# A helical minibinder against a penicillinase repressor family protein

## The two binding helices

The starting design was an 88-residue, two-helix minibinder against a penicillinase repressor family protein from Actinomycetes. None of the binders described here was made or assayed, so all structures and effects on binding are predictions.

Target sequence: MTSARSPQRTTTPEPASGFPTADDSTESDESLRESVQKISIGLYAFLASTRRLGERPNARMDISQSEMEVLHFISTHPGCGVSDIARLRFLRPSNVSATVRRLLDNGLIERENNAKDRRAQNLYVSSDGETLLEQLIDHWGALVYEIVRTMSQKDVRALIKALPSLLKLAEHSESYVEEHQRRQEPF

Starting binder: MSREERRRERRERRREYRERVRRFRERAEELLEEAEELLDEIDENGGGDDGDEKLFQVGKILFYVLYELPLYLEELFMMLMEDILDDE

In silico complex, binder last:
Amino acid sequence: MTSARSPQRTTTPEPASGFPTADDSTESDESLRESVQKISIGLYAFLASTRRLGERPNARMDISQSEMEVLHFISTHPGCGVSDIARLRFLRPSNVSATVRRLLDNGLIERENNAKDRRAQNLYVSSDGETLLEQLIDHWGALVYEIVRTMSQKDVRALIKALPSLLKLAEHSESYVEEHQRRQEPF
Amino acid sequence: MSREERRRERRERRREYRERVRRFRERAEELLEEAEELLDEIDENGGGDDGDEKLFQVGKILFYVLYELPLYLEELFMMLMEDILDDE
């Protein structure tokens, strides 16, 4: 049998039967739908639980929740300004400005003034801020460690392998929306 | 601000978001690979003297990734809602 111009059946063009038929589709679709539902429910429950851990009292830290969140944002976005924080965290600029001022007064962040635009400030975490963030990471890491100790190592490894896929899901979801916007189709 | 300027700003913000998520994913992959190596070391040595310390490091890596992931998903959701409302 040679490669005469033939239907894709002579090579492996699609899965053996192409996209599942109605019968195969029903079983495959139900299994896929069930898996997607389980993932969505599990992810939502996990995110809610993680947020509750972040709300636990911080006996060592004289830092508010708002201050901690802004400090962390600056650590992951060095050189950002108040407008960046407000925009990306969906916060009121006046509240962000007040929080940044408190962090500056406490010596946890530093700023560099933009000589060309005095409204533009480039914010950076100070050495004291880095130390505080490390203490926060140790504190919350200890809480996650206590949880991980109650899990089988198999489940921990499965979680580790799944996390990059969740980030790819976020990346692919944004690309899908952009493509829909270009074609001017409903969401 | 004109409608065209708002659309341009939204496209730029989406590009910035995609780039940030990609960079975070790449960093997270490196850290999670380290976490898996730590688990392998624990398995090989049966925990040894520093098995709890290695598992504590795994916990810190998981916290770092799991703290950021919801923030990126929330940002994506807010951008999607903003786009939908403006298209109406």
């Amino acid at each position: 049998m040679t490669s005469a111009r033939s239907p894709q059946r002579t090579t492996t063009p699609e899965p053996a039967s192409g996209f599942p038929t109605a019968d195969d589709s029903t079983e495959s679709d139900e299994s896929l739908r069930e898996s997607v539902q389980k993932i969505s429910i599990g992810l939502y429950a996990f995110l809610a639980s993680t947020r509750r851990l972040g709300e636990r009292p911080n006996a060592r830290m004289d830092i508010s929740q708002s201050e901690m969140e802004v400090l962390h944002f600056i650590s992951t976005h060095p050189g950002c300004g108040v407008s960046d924080i407000a925009r990306l965290r969906f916060l009121r600029p006046s509240n962000v400005s007040a929080t940044v001022r408190r962090l500056l007064d406490n010596g946890l962040i530093e700023r560099e003034n933009n000589a060309k635009d005095r409204r533009a400030q480039n914010l950076y975490v100070s050495s004291d801020g880095e130390t505080l963030l490390e203490q926060l990471i140790d504190h919350w890491g200890a809480l996650v460690y206590e949880i991980v100790r109650t899990m089988s190592q198999k489940d921990v490894r499965a979680l580790i392998k799944a996390l990059p896929s969740l980030l790819k899901l976020a990346e692919h979801s944004e690309s899908y929306v952009e493509e829909h916007q270009r074609r001017q189709e409903p969401f | 601000m004109s409608r065209e300027e708002r659309r341009r700003e939204r496209r730029e913000r989406r590009r910035e978001y995609r780039e940030r998520v990609r960079r975070f994913r790449e960093r997270a992959e490196e850290l999670l690979e380290e976490a898996e190596e730590l688990l392998d070391e624990i398995d090989e040595n049966g925990g040894g003297d520093d098995g709890d310390e290695k598992l504590f490091q795994v916990g810190k890596i998981l916290f770092y990734v799991l703290y950021e992931l919801p923030l990126y998903l929330e940002e994506l959701f807010m951008m999607l809602m903003e786009d939908i409302l403006d298209d109406e």

Binder helix 1 lay along the target from Gln153 to Glu178, forming salt bridges on either side of a hydrophobic stretch. Helix 2 set nonpolar side chains against target Phe46, Trp140, Val144, Tyr145 and Leu163. Each mutant was built on, and compared with, the best design up to that point, called the parent sequence.

## Helix 1 along target residues 157 to 171

The first mutant was R25Y/D87N. Binder Arg25 rested against target Leu167 and Lys168 and formed a salt bridge with Glu171, while binder Asp87 had no lasting contact. The pair came out behind in the prediction. Tyrosine kept the packing and reached target Pro164, but this apparently did not make up for the lost salt bridge.

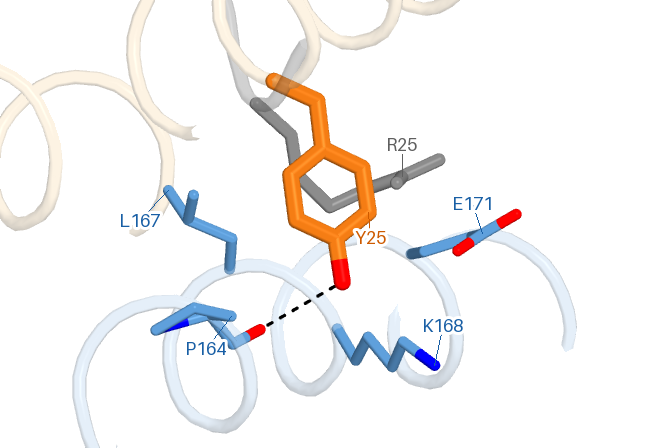
R25Y beside target Pro164, Leu167, Lys168 and Glu171, with the old side chain gray, the new one orange and target residues blue. The close-ups each come from a single predicted structure, whose polar contacts are dashed; the discussion ignores those that don't recur across predictions.

D40Y/V58M replaced binder Asp40, which paired with target Arg157, and Val58 on helix 2, which grazed target Val156 and Ile160. It was a far poorer predicted binder and could not be placed reliably on the target. A lost charge pair, crowding by the longer methionine, or both may have been responsible.

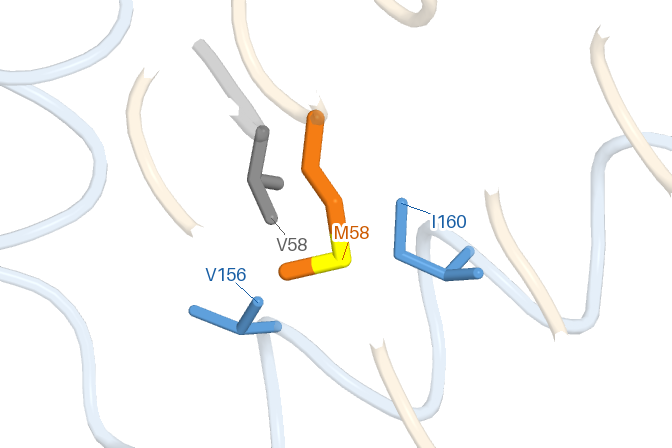
V58M with target Val156 and Ile160.

R25Q changed only the binder arginine that bridged to target Glu171, and it was predicted to weaken binding. Glutamine hydrogen-bonded to the backbone of target Leu167, but the bridge was gone, as was another between binder Arg14 and target Glu174. A neutral hydrogen bond seemed a poor substitute for the charge pair.

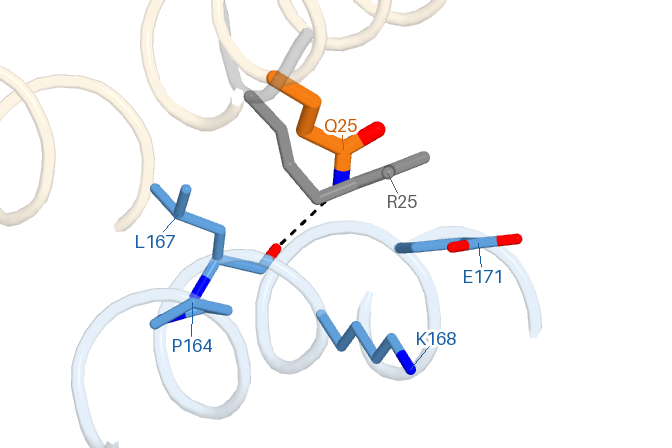
R25Q among target Pro164, Leu167, Lys168 and Glu171.

R25Y/E75T replaced the same arginine together with binder Glu75, which sat on helix 2 at the fringe of target Leu88 and Phe90. This mutant was expected to be a weaker binder. Its placement was uncertain, so no contacts could explain the result.

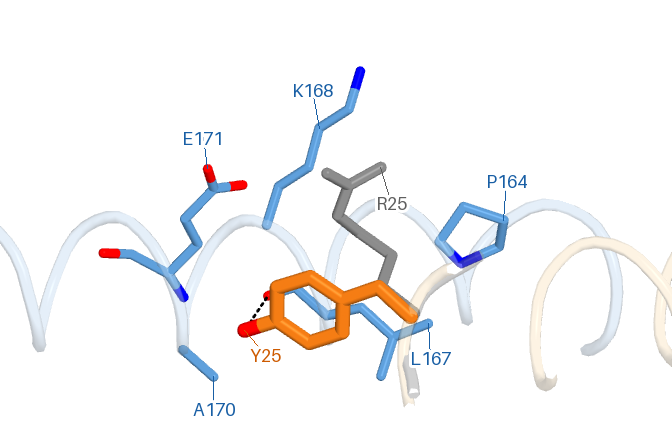
R25Y near target Pro164, Leu167, Lys168, Ala170 and Glu171.

R25K/E29R shortened the positive side chain facing target Glu171 and reversed the charge of binder Glu29, which lay against target Pro164. The combination was predicted to be deleterious, and no dependable bound arrangement emerged. Lysine may lack arginine's reach, though the charge reversal could equally have been the cause.

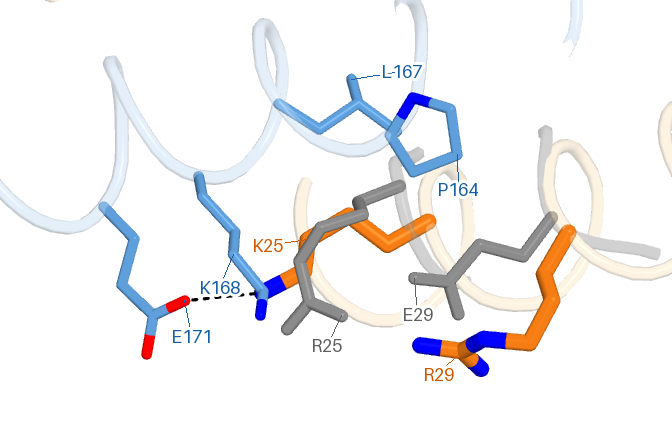
R25K/E29R opposite target Pro164, Leu167, Lys168 and Glu171.

## The patch around target Leu88

L71A/E75D trimmed two peripheral residues of helix 2: Leu71 brushed target Arg89, and Glu75 brushed target Leu88 and Phe90. The change was predicted to be neutral and was not kept. Asp75 formed a salt bridge with Arg89 and leaned on Phe90, perhaps to little effect because exposed charges are already well solvated.

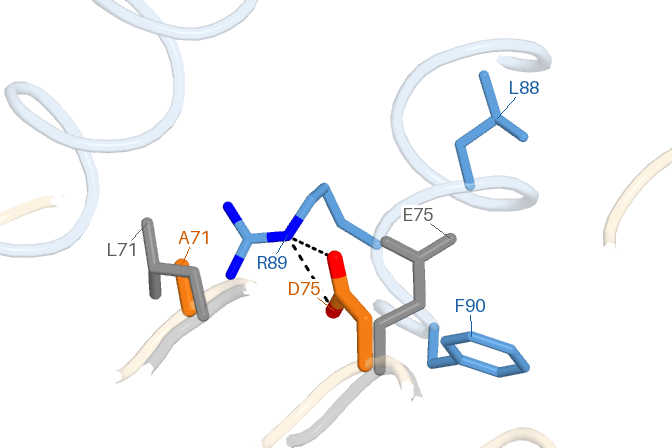
L71A/E75D by target Leu88, Arg89 and Phe90.

R20E reversed the charge of a helix 1 residue that lay against target Leu88. It came out ahead in the prediction and became the parent sequence. Glu20 hydrogen-bonded to target His77, and binder Leu76 gained contact with target Ser173. A carboxylate probably suited the histidine better than arginine had suited the nonpolar leucine.

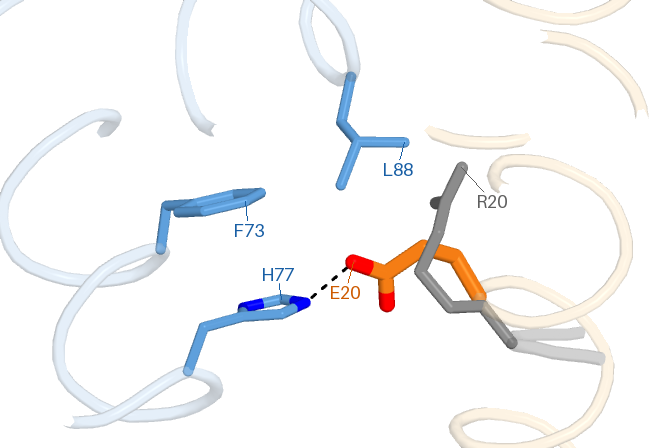
R20E with target Phe73, His77 and Leu88.

## The hydrophobic face and its edges

L62Y altered a helix 2 leucine nestled against target Val144 and Leu159. The replacement was predicted to weaken binding greatly, leaving no well-defined complex. This aliphatic site likely had neither room for a ring nor a partner for its hydroxyl.

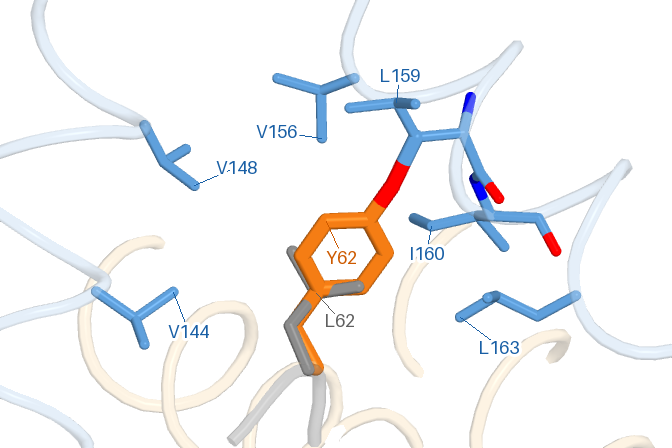
L62Y amid target Val144, Val148, Val156, Leu159, Ile160 and Leu163.

A35I enlarged a helix 1 alanine that only skimmed target Ile160. The mutant came out far behind in the prediction, without a trustworthy binding mode. The branched side chain may have crowded the interface or the binder's own helices, since light contact need not mean spare room.

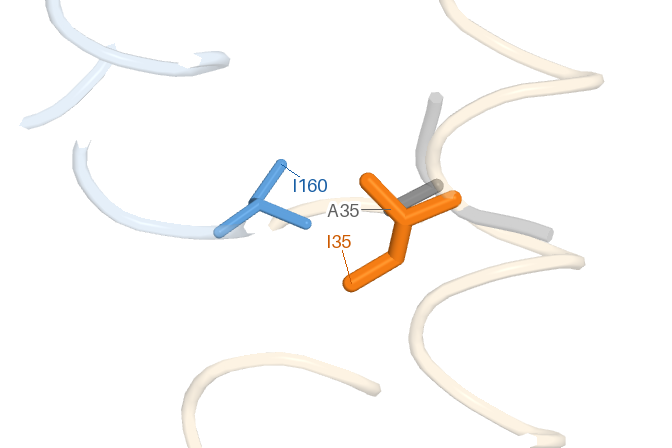
A35I next to target Ile160.

G59Y put a ring on helix 2 where glycine had lightly touched target Gly141, Val144 and Tyr145. It was predicted to be strongly deleterious. Tyr59 contacted target Tyr145, Val148 and Arg149, but binder Leu55 lost its hold on the last two. The ring appeared to displace existing packing.

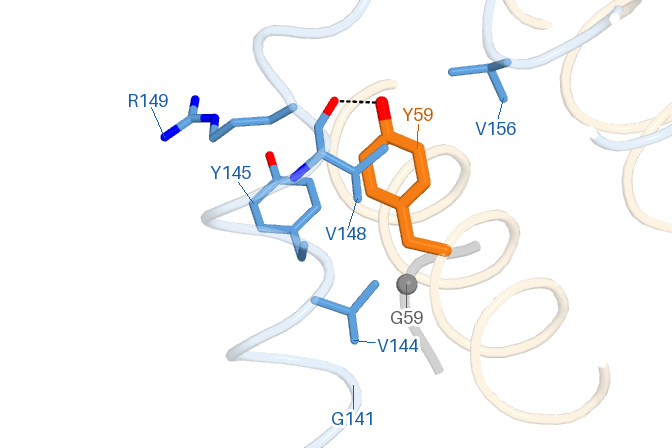
G59Y facing target Gly141, Val144, Tyr145, Val148 and Arg149.

L73R/L80D placed charges on helix 2, where Leu73 touched target Leu47 and Leu80 had no consistent partner in this parent sequence. The prediction was about level, and neither replacement was retained. The binder shifted, with Arg73 near the like charge of target Arg89 and Asp80 just reaching target Gln65 and Ser66. Gains and losses elsewhere may have cancelled out.

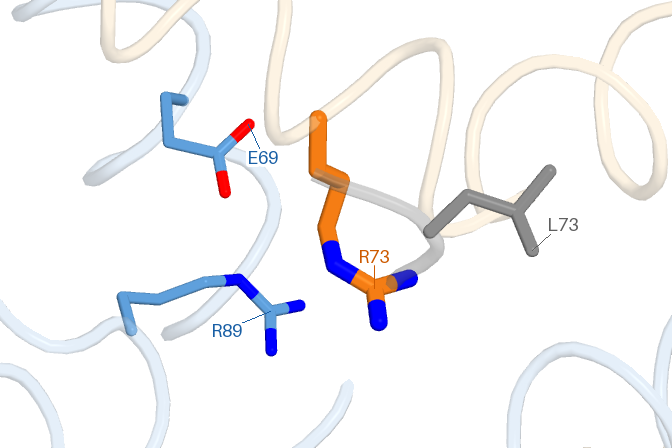
L73R near target Glu69 and Arg89, with the old binder overlaid on the new pose.

A35L/F56I changed the binder alanine beside target Ile160 and the helix 2 phenylalanine that covered target Ala142 and Tyr145. The result was expected to be a much weaker binder, and its position was unresolved. Added bulk at binder position 35 was again a plausible cause, as was the loss of aromatic packing.

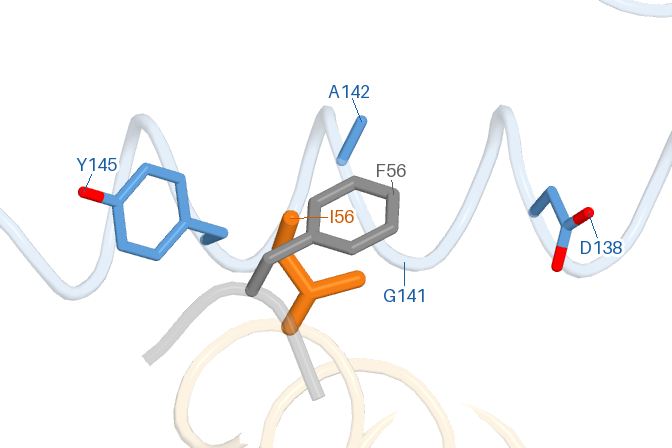
F56I with target Asp138, Gly141, Ala142 and Tyr145.

In R13S/F63L, the binder gave up Arg13, which lay against target Arg87 and Phe90, and Phe63, which met target Ile137, Trp140 and Val144. This was a poorer predicted binder. Ser13 hardly reached Arg87, and Leu63 kept Trp140 and Val144 but lost Ile137. Either smaller side chain may have left too much surface uncovered.

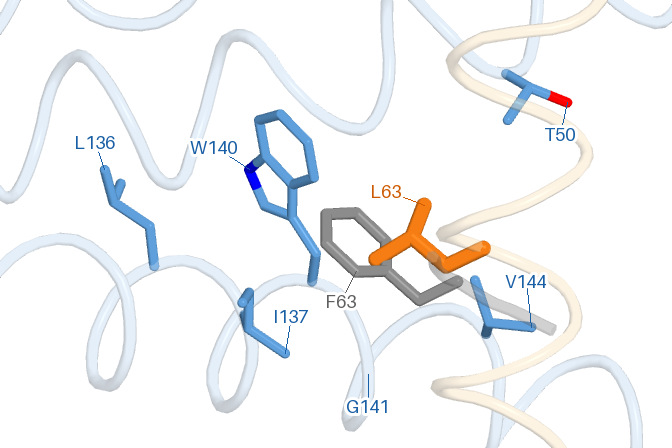
F63L among target Thr50, Leu136, Ile137, Trp140 and Val144.

F56V/L66Y removed the binder ring over target Ala142 and Tyr145 and added one at binder Leu66, a neighbor of target Phe46. Binding was predicted to weaken sharply, and the complex could not be modelled with confidence. Valine may have been too small for its site, or tyrosine too large and polar for the other.

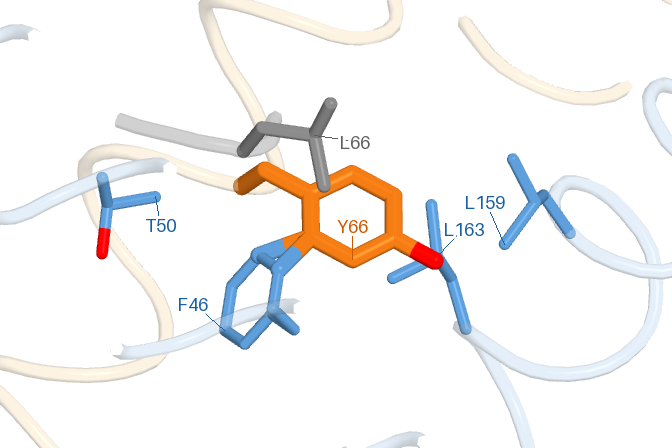
L66Y beside target Phe46, Thr50, Leu159 and Leu163.

## Contacts along both helices

E36L/D83E replaced Glu36 on helix 1, which leaned on target Ile160, and Asp83 on helix 2, which had no stable contact. The mutant was a better predicted binder and became the parent sequence, with R20E retained. Leu36 fitted against target Arg157, Ile160 and Lys161, while Glu83 reached target Val177. Leucine plausibly suited the isoleucine and the aliphatic stems of the basic residues, although the two replacements were never separated.

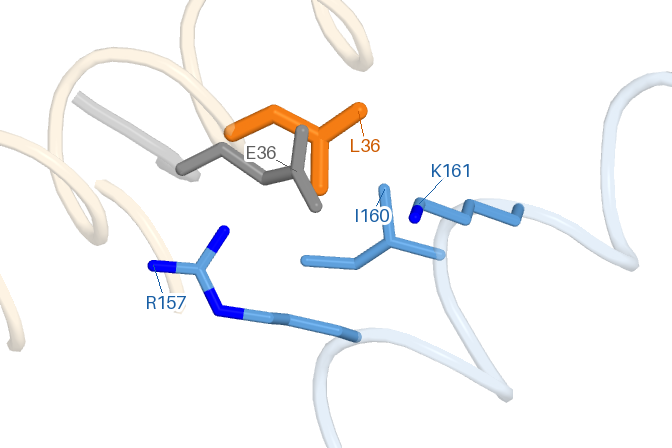
E36L against target Arg157, Ile160 and Lys161.

R25Y was then tried alone, removing the arginine that spanned target Leu167, Lys168 and Glu171. It came out behind in the prediction. Tyrosine again met target Pro164, Leu167 and Lys168 but offered Glu171 no charge, supporting the inference that the salt bridge mattered.

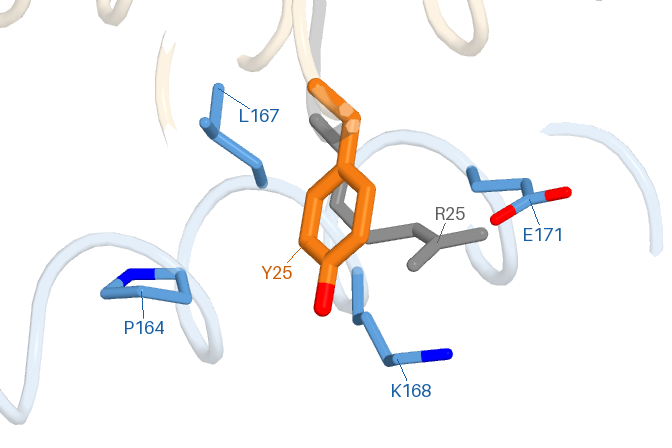
R25Y with target Pro164, Leu167, Lys168 and Glu171.

E16M/R25E changed two salt-bridging binder residues: Glu16, paired with target Arg87, and Arg25, paired with target Glu171. Together they were predicted to be highly deleterious. Met16 lay against target Arg87 and Leu88, and Glu25 hydrogen-bonded to the backbone of target Lys168 but sat close to Glu171. Repulsion probably compounded the loss of both bridges.

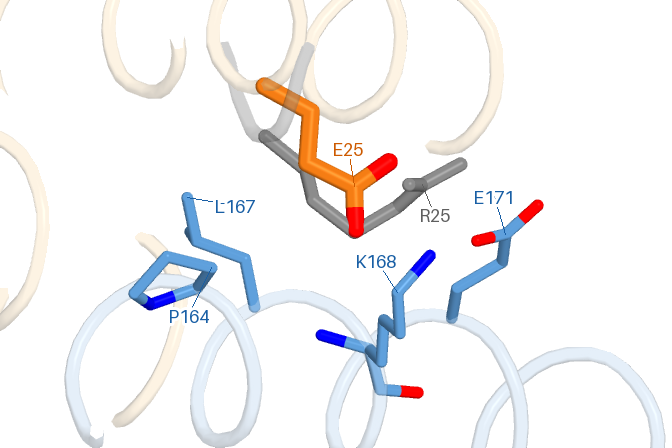
R25E opposite target Pro164, Leu167, Lys168 and Glu171.

G59S/P70K replaced the helix 2 glycine near target Gly141, Val144 and Tyr145, along with the proline that touched target Leu47. The pair was predicted to strengthen binding and was carried forward. Ser59 settled against Val144 and Tyr145, whereas Lys70 made only glancing contact with target Glu69. Serine may have filled a gap too tight for tyrosine, and removing proline may have steadied the helix, but neither was examined alone.

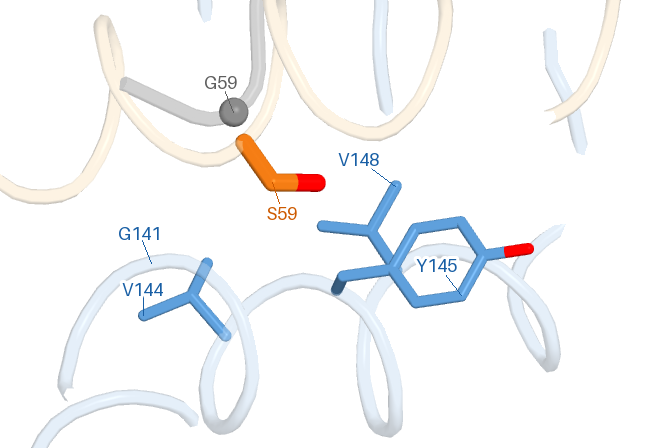
G59S facing target Gly141, Val144, Tyr145 and Val148.

## The interface as a whole

The best design carried R20E/E36L/G59S/P70K/D83E. It was a far better predicted binder than the starting design, with a confidently modelled interface.

Final binder: MSREERRRERRERRREYREEVRRFRERAEELLEEALELLDEIDENGGGDDGDEKLFQVSKILFYVLYELKLYLEELFMMLMEEILDDE

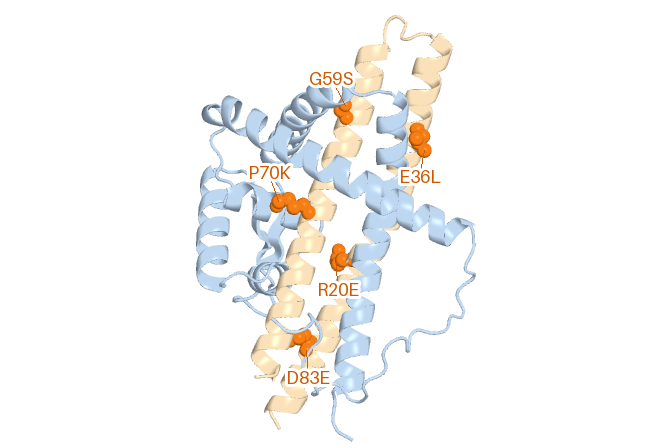
The final complex, with the target pale blue, the binder pale orange and side chains that differ from the start as orange spheres.

The predictions favored a closely fitted nonpolar center, with binder Phe56 against target Tyr145, Phe63 against Trp140, Leu62 against Leu159 and Leu66 against Phe46. Small side chains were preferred beside it: alanine at binder position 35, and glycine or serine at 59. Among polar contacts, the clearest preferences were binder Arg25 opposite target Glu171 and binder Glu20 opposite target His77. Binder Leu36 with Glu83, and Ser59 with Lys70, were favored as pairs.

The predictions disfavored bulk at binder positions 35 and 59, tyrosine at 62, and every mutant that gave up Arg25. Mutants that shrank binder Phe56 or Phe63, or put tyrosine at 40 or 66, also fell behind, although each carried a second replacement that may have shared the blame.